Client: The target is the Tetracyclin repressor-like 40 C-terminal domain-containing protein from Streptomycetaceae.

Target sequence: MLACRPVLGRLPGAEHIVAGGAPWWFGFHGDLKDPAEIFAASVRLTGRLQRTHPQIARILVRTGMAYLTSDSGQAPQAMRDLQAAADNGRLDIDDVRTAVAMAGGALLGVLHLLETSPDLDAERVTDQLASRLLCMFGMTRAEAQELATRPLPSLPAT

Starting minibinder: MKEKLSVEEVVKKTRKLIKTAEEIFKNILKQFYSEENMKLFKKEAYKYMAEEYGTKDQIDEVLKEFEKDN

Predicted complex (target, then binder):
Amino acid sequence: MLACRPVLGRLPGAEHIVAGGAPWWFGFHGDLKDPAEIFAASVRLTGRLQRTHPQIARILVRTGMAYLTSDSGQAPQAMRDLQAAADNGRLDIDDVRTAVAMAGGALLGVLHLLETSPDLDAERVTDQLASRLLCMFGMTRAEAQELATRPLPSLPAT
Amino acid sequence: MKEKLSVEEVVKKTRKLIKTAEEIFKNILKQFYSEENMKLFKKEAYKYMAEEYGTKDQIDEVLKEFEKDN
């Protein structure tokens, strides 16, 4: 619930021209040592981007297949988080590259769905996406839902 | 159908969008913030914005501005 604080809505990082460092919620990866939660948060925030910055999200969708198939364009942070969660026994992943491709494909599909369906509740959809991805990788439904509904920082306006 | 913009206006709009995206990636969505990923995003951003606000003929001219920036 730490990430629900009002500071998130301003993105002290938007004021990072002033502070020079990430605000506390950008550093929650270090505070929150759970790679599965970090992975879920990254999925949920990327999905919410479609509503706050639809052109940025559209451009991500257009680059997404090149990103997923590029030798160095893959999401190394996501691979590390998923691998760490698997090493800790939280997830059941045979091949982290395949897992990232599966997660990335689902995310791109959801971004496209949200783009074409303004009536959908993007926060609910992206929380469910993160929860279902964790379940797909072997986490229990109850634990996945708990992780995928934790507070998130807000994306900057505009 | 969006109103057509000049090459200069498309480039200005694209640079603003890229600056916002870089801020978001750098500070929030760090999985997208790498030199290679930003190059791919920027190139596609110029193409997308030229298609969205310009004409097909302007795409090549807008991409020349991307090459100057990188």

Consultant: All structures and effects on binding here are computed predictions, not measurements.

Client: What does Gln31→Asn/Phe41→Arg do to the binder?

Consultant: It ranks worse than the start and is dropped. Loop residue 31 trades a hydrogen bond to target Thr46 for bonds to Ser42 and Asp81. On helix 2, Phe41 covers target Ile56, Ile59 and Leu60, whereas arginine reaches only Leu60. A charge probably suits that greasy patch poorly.

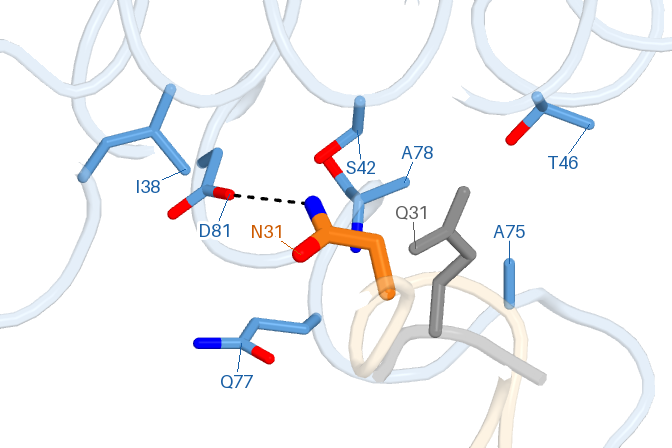
Gln31→Asn, with the old side chain gray, the new one orange, and target residues including Ser42, Thr46 and Asp81 blue. Throughout, dashed lines are the polar contacts of just the one model drawn; the description keeps to bonds found in a majority of the models.

Client: And Glu23→Asn/Phe32→Ala?

Consultant: It ties, and ties are not carried forward. Position 23, on helix 1, makes no lasting contact either way. Alanine gives up the loop's packing against target Thr46, Leu60 and Tyr67, so the ring seems dispensable in this pose.

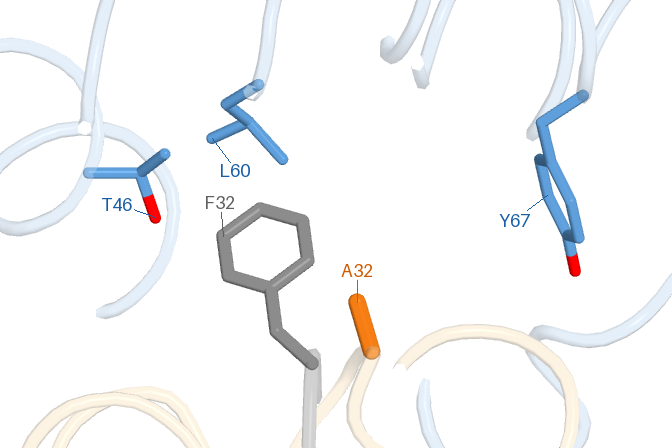
Phe32→Ala beside target Thr46, Leu60 and Tyr67.

Client: What about Glu23→Leu/Lys30→Phe?

Consultant: The ranking holds steady. Position 23 stays unengaged. In the loop, lysine only grazes target Phe26, while phenylalanine rests against Trp25 and His29, without evident benefit.

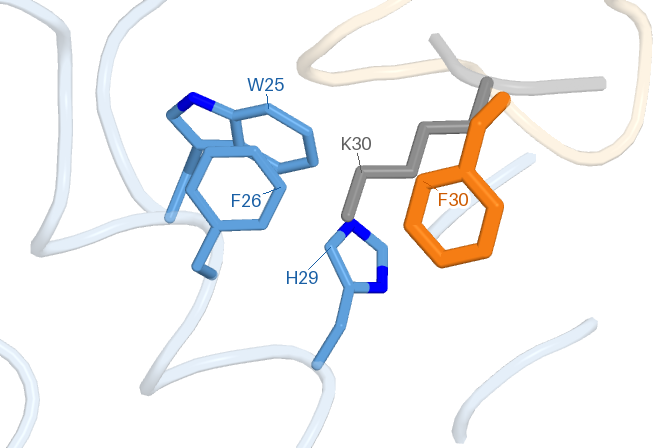
Lys30→Phe near target Trp25, Phe26 and His29.

Client: Ile28→His/Met49→Phe?

Consultant: Another tie. The loop's Ile28 touches target Leu11, Trp25, Leu155 and Pro156; the more polar histidine keeps only Leu155. Position 49, on helix 2, remains peripheral.

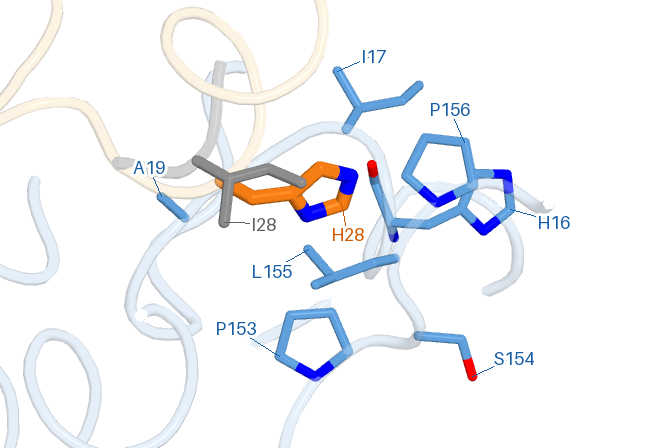
Ile28→His near target Leu155 and Pro156.

Client: How does Glu23→Thr/Glu51→Asp fare?

Consultant: About like the start. Thr23 finds no steady partner, and the shorter acid on helix 2 loses the salt bridge to target Arg62, suggesting that this bridge is expendable.

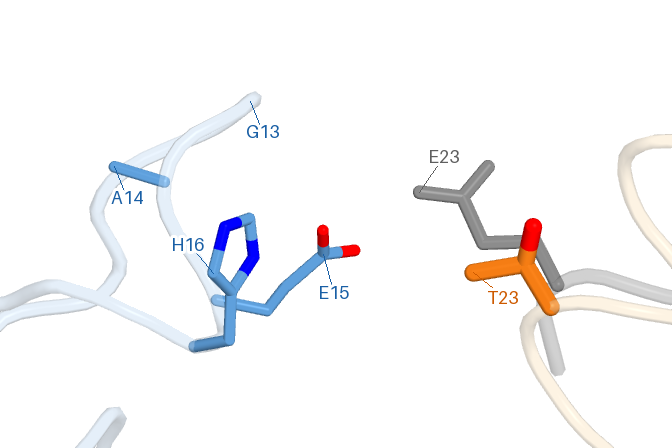
Glu23→Thr with target Glu15 and His16.

Client: Phe41→Tyr/Tyr48→Trp?

Consultant: It ranks level. Tyr41 still covers target Ile59 and Leu60 and hydrogen-bonds to the Ile56 backbone. Further along helix 2, Trp48 keeps target Gln55, Arg58, Ile59 and Arg62. Both sites appear to accept another aromatic.

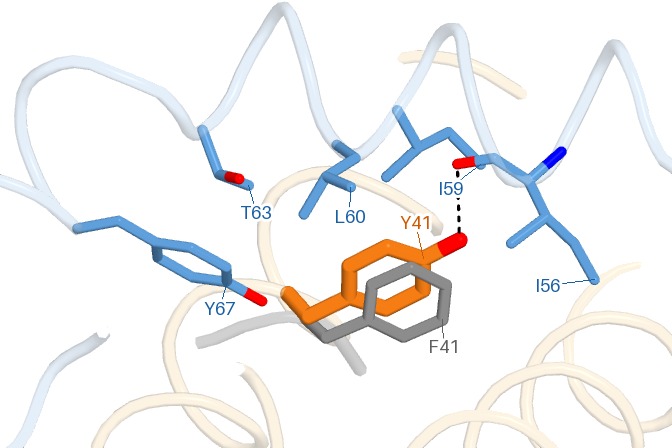
Phe41→Tyr beside target Ile56, Ile59 and Leu60.

Client: And the round with Ile28→Leu/Glu36→Lys?

Consultant: Little changes in rank. Leu28 keeps target Trp25 and swaps its other partners for Phe28. Reversing the charge at 36, on helix 2, removes a hydrogen bond to target Ser72 at no apparent net cost.

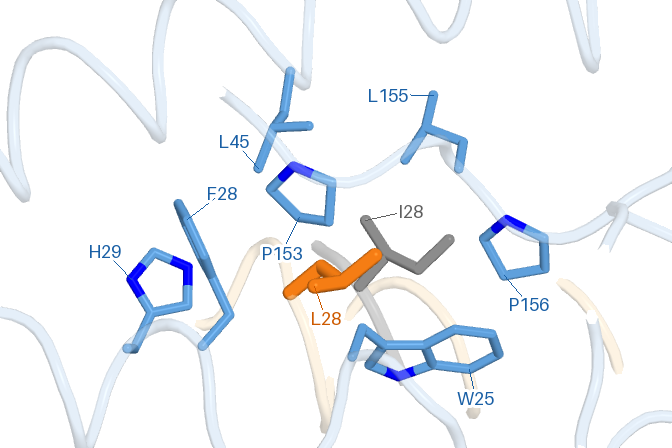
Ile28→Leu among target Trp25, Phe28 and Leu155.

Client: Gln31→Ser/Asp69→Glu?

Consultant: It matches the start. Ser31 leaves target Thr46 to bond with Ser42, Asp81 and the Ala78 backbone, while position 69, on helix 3, stays uninvolved. Asn31 makes similar bonds, which hints that Arg41 is the first round's liability.

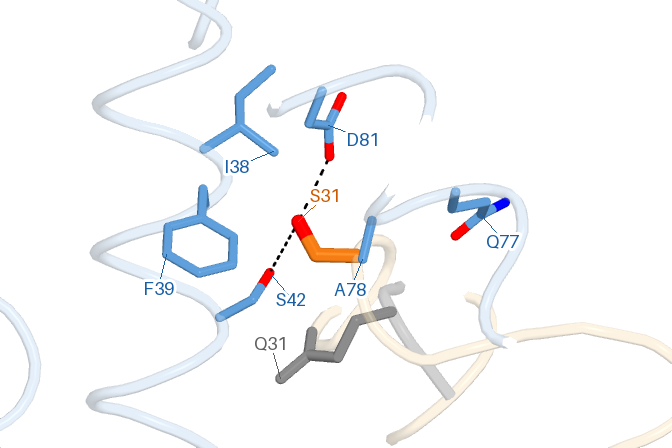
Gln31→Ser near target Ser42, Ala78 and Asp81, with the old binder overlaid on the new pose.

Client: What about Leu29→Ala/Gln31→Phe?

Consultant: It outperforms the start in silico and becomes the best design so far. Residue 31 exchanges its bond to target Thr46 for a hydrophobic pocket of Phe39, Val43, Ala78, Ala103 and Leu107. The smaller residue 29 releases target Leu45 but keeps Thr46. The pose shifts, and binder Phe32 now also reaches target Leu68, Gly104, Leu107 and Leu108. Burying both rings plausibly explains the gain, though neither substitution is tested alone.

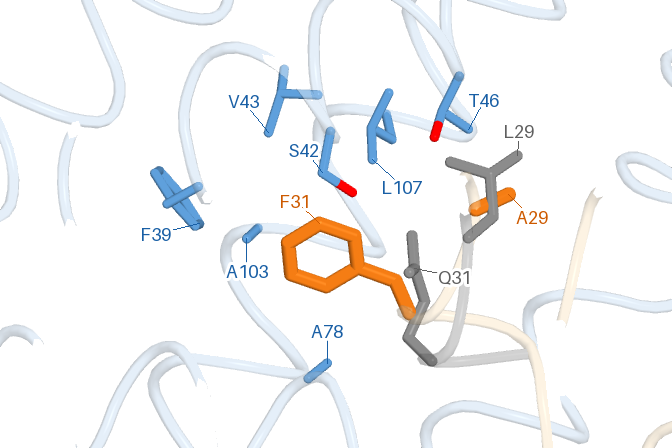
Leu29→Ala/Gln31→Phe with target Phe39, Val43, Thr46 and Leu107, the old binder overlaid on the new pose.

Client: From there, Ala29→Lys/Lys30→Ser?

Consultant: It ranks about the same. Ser30 forfeits a salt bridge to target Asp81 but bonds to Thr46. Residue 29 moves from target Thr46 to Gln77 and makes a backbone bond to Ser42. These polar exchanges may cancel.

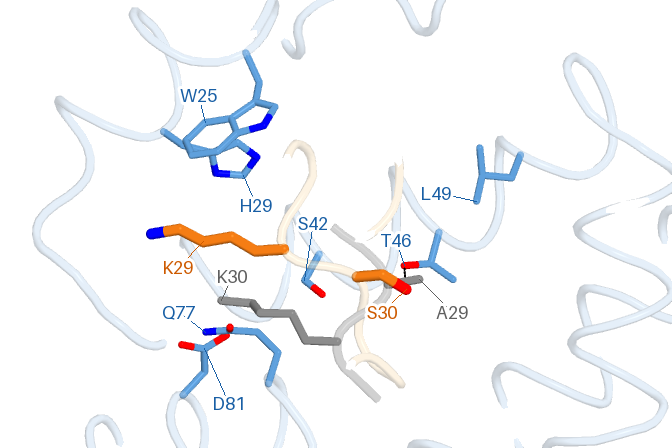
Ala29→Lys/Lys30→Ser near target Ser42, Thr46, Gln77 and Asp81.

Client: Ala29→Asp/Ala45→Val?

Consultant: That ranks far worse. Asp29 merely brushes target Ser42 and Thr46, where alanine sits against Thr46. Residue 45, on helix 2, still meets target Ile59, but binder Leu17 loses that partner. A poorly solvated acid or crowding by valine could be responsible.

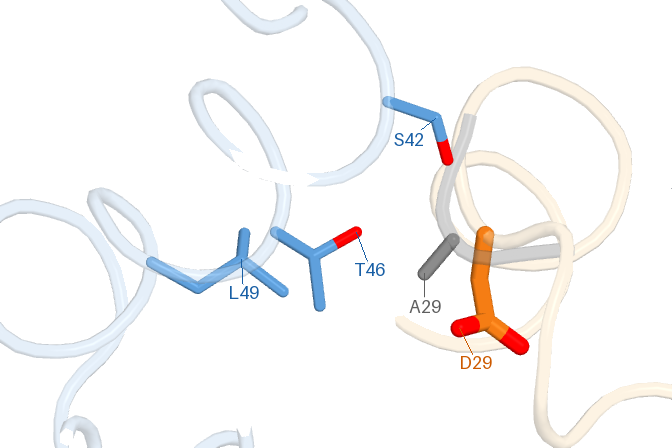
Ala29→Asp beside target Ser42, Thr46 and Leu49.

Client: Asn27→Tyr/Met49→Leu?

Consultant: No real difference emerges. Residue 27, ending helix 1, keeps target Trp25 but loses a backbone hydrogen bond to His29. Residue 49 still only skims target Gln55.

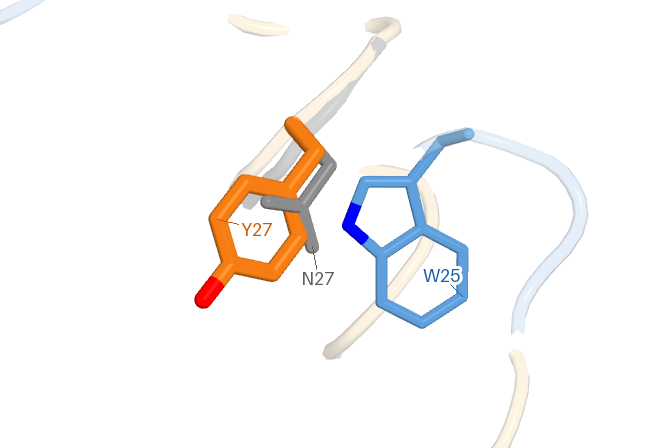
Asn27→Tyr beside target Trp25.

Client: How about Ala29→Met/Lys30→Ile?

Consultant: It draws level with the best design so far. Met29 extends beyond target Thr46 to Leu60 and Tyr67, while Ile30 trades target Gln77 and the Asp81 salt bridge for Ala78. Added packing may offset the lost charge pair.

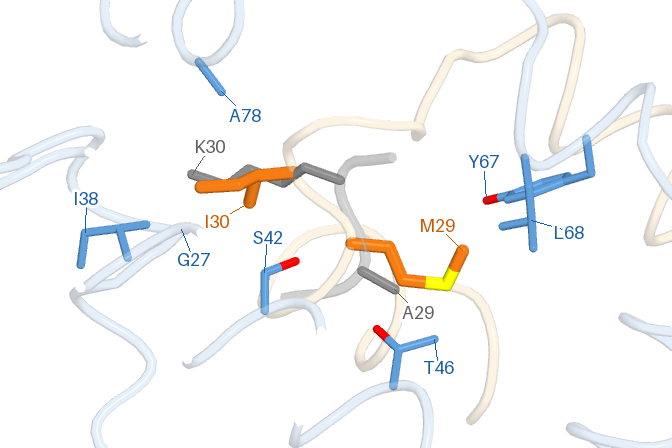
Ala29→Met/Lys30→Ile near target Thr46, Tyr67 and Ala78.

Client: Phe32→Leu/Glu52→Asn?

Consultant: This pair underperforms in silico. Leucine makes only glancing contacts, losing the ring's packing against target Leu60, Leu68, Gly104, Leu107 and Leu108. Residue 52, on helix 2, loses just faint contact with target Gln55 and Arg58. Phe32 probably matters now that it sits deeper than in the starting pose.

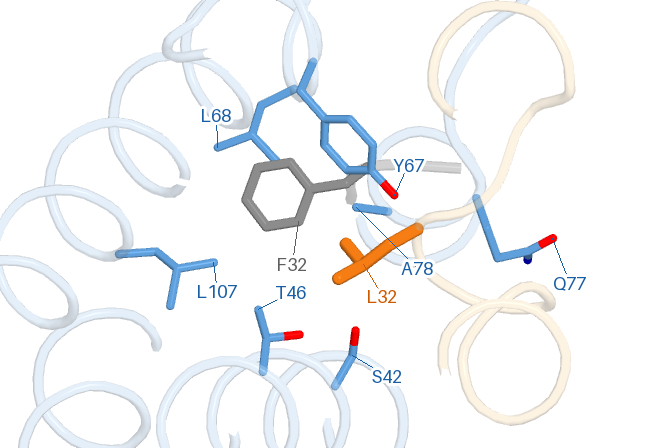
Phe32→Leu among target Thr46, Tyr67, Leu68 and Leu107.

Client: And Phe32→Tyr/Met49→Ile?

Consultant: The rank is essentially unchanged. Tyrosine retains target Leu60, Gly104, Leu107 and Leu108 and bonds to the Gly104 backbone, consistent with an aromatic preference. Position 49 stays marginal.

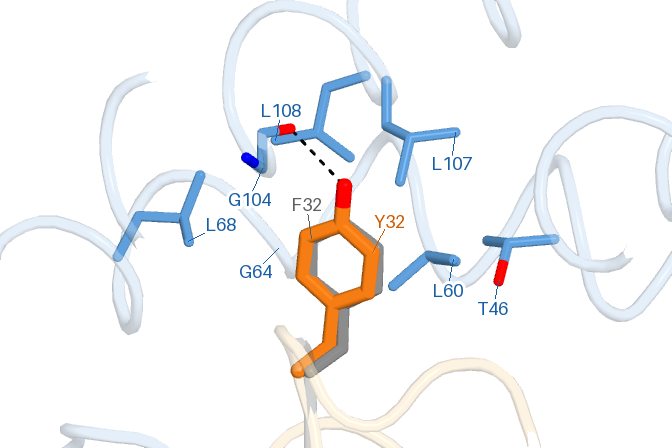
Phe32→Tyr among target Leu60, Gly104, Leu107 and Leu108.

Client: Ile28→Gly/Leu40→Ile?

Consultant: It ranks better and is carried forward as the best design so far. Glycine gives up packing against target Trp24 and Leu45 and a backbone bond to Ser42. On helix 2, Ile40 adds target Thr63 and Ala66 to Tyr67, while binder Ile24 gains target Leu155 and Pro156. A more flexible loop may let helix 1 settle, but either substitution could drive the gain.

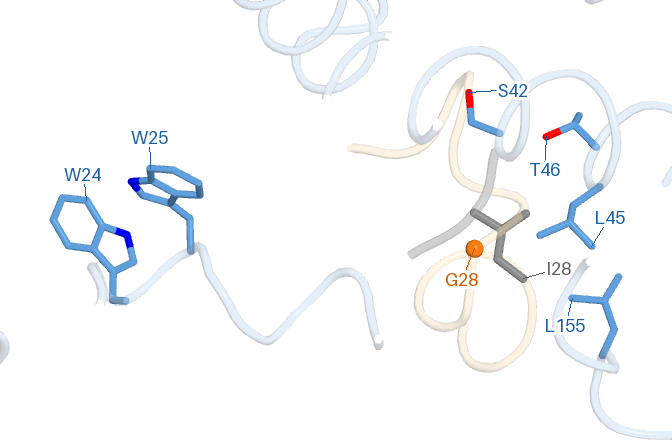
Ile28→Gly near target Trp24, Ser42 and Leu45.

Client: What does Ala29→Leu/Asn37→Ile do?

Consultant: It ranks worse. Ala29 now nestles against target Leu45, Leu49 and Leu155, with a backbone bond to Thr46; leucine contacts only Leu45 and Thr46. On helix 2, Ile37 keeps target Tyr67 but cannot replace asparagine's hydrogen bond to the Gly73 backbone. Either loss could matter.

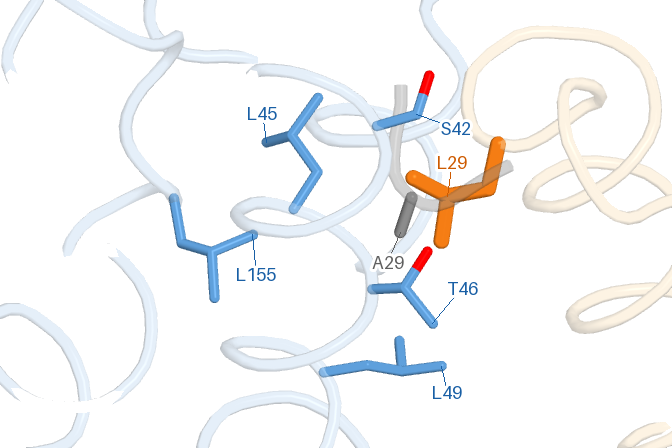
Ala29→Leu among target Leu45, Thr46, Leu49 and Leu155.

Client: Ala45→Met/Tyr48→Gln?

Consultant: In silico, it underperforms. Tyr48 spans target Gln55, Arg58, Ile59 and Arg62, whereas glutamine retains only Ile59. Met45 presses on target Ile59, which alanine now just grazes, and binder Leu17 loses target Ile56 and Ile59. The missing ring and the added bulk are both plausible causes.

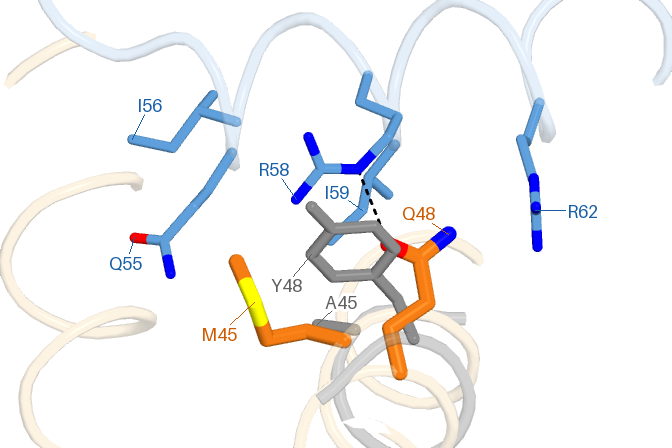
Ala45→Met/Tyr48→Gln beside target Gln55, Arg58, Ile59 and Arg62.

Client: Glu44→Arg/Glu51→Ala?

Consultant: It ranks worse than the best design so far. Both of helix 2's salt bridges to target Arg62 vanish, although Arg44 still lies against target Ile59 and Thr63. Since losing the Glu51 bridge is tolerated in an earlier round, the likelier problem is losing both, or placing like charges together.

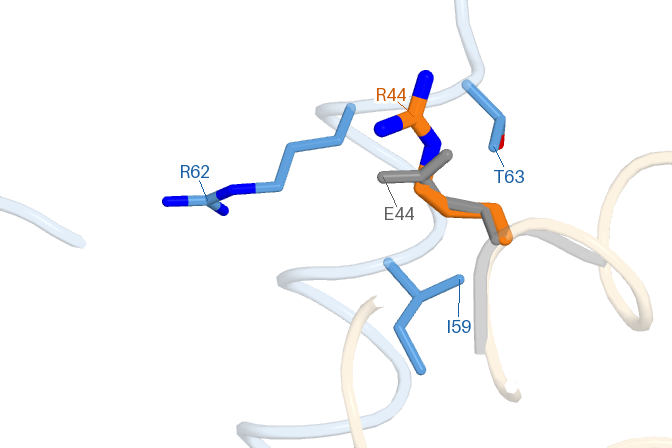
Glu44→Arg beside target Ile59, Arg62 and Thr63.

Client: Which design comes out best overall?

Consultant: The one carrying Ile28→Gly/Leu29→Ala/Gln31→Phe/Leu40→Ile. It ranks better than the start, with a confidently predicted interface.

Final sequence: MKEKLSVEEVVKKTRKLIKTAEEIFKNGAKFFYSEENMKIFKKEAYKYMAEEYGTKDQIDEVLKEFEKDN

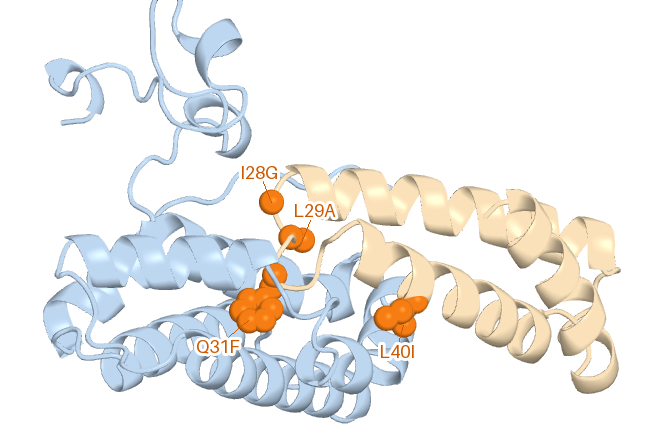
The final complex, with the target pale blue, the binder pale orange and the substituted side chains as orange spheres.

Client: So what does this target want from a binder?

Consultant: The predictions favor two neighboring aromatics in the binder's loop: Phe31 in the pocket around target Phe39, Val43 and Ala103, and phenylalanine or tyrosine at 32 against target Gly104, Leu107 and Leu108. Small residues at 28 and 29 accompany the gains, although 29 tolerates lysine or methionine in some combinations.

On the helices, they favor keeping hydrophobic Leu17, Ala21, Phe25 and an aromatic 41 over the target's Ile56, Ile59 and Leu60 patch. Ile24 meets target Leu155 and Pro156, Ile40 meets target Tyr67, and an aromatic 48 lies along target Arg58 and Arg62. Around these, Asn37 bonds to target Gly73 and acidic Glu44 pairs with target Arg62.

They disfavor arginine at binder positions 41 or 44, aspartate at 29, isoleucine at 37, extra bulk at 45, and removing the ring at 48 or, once buried, at 32. Because the substitutions come in pairs, each of these preferences remains an inference.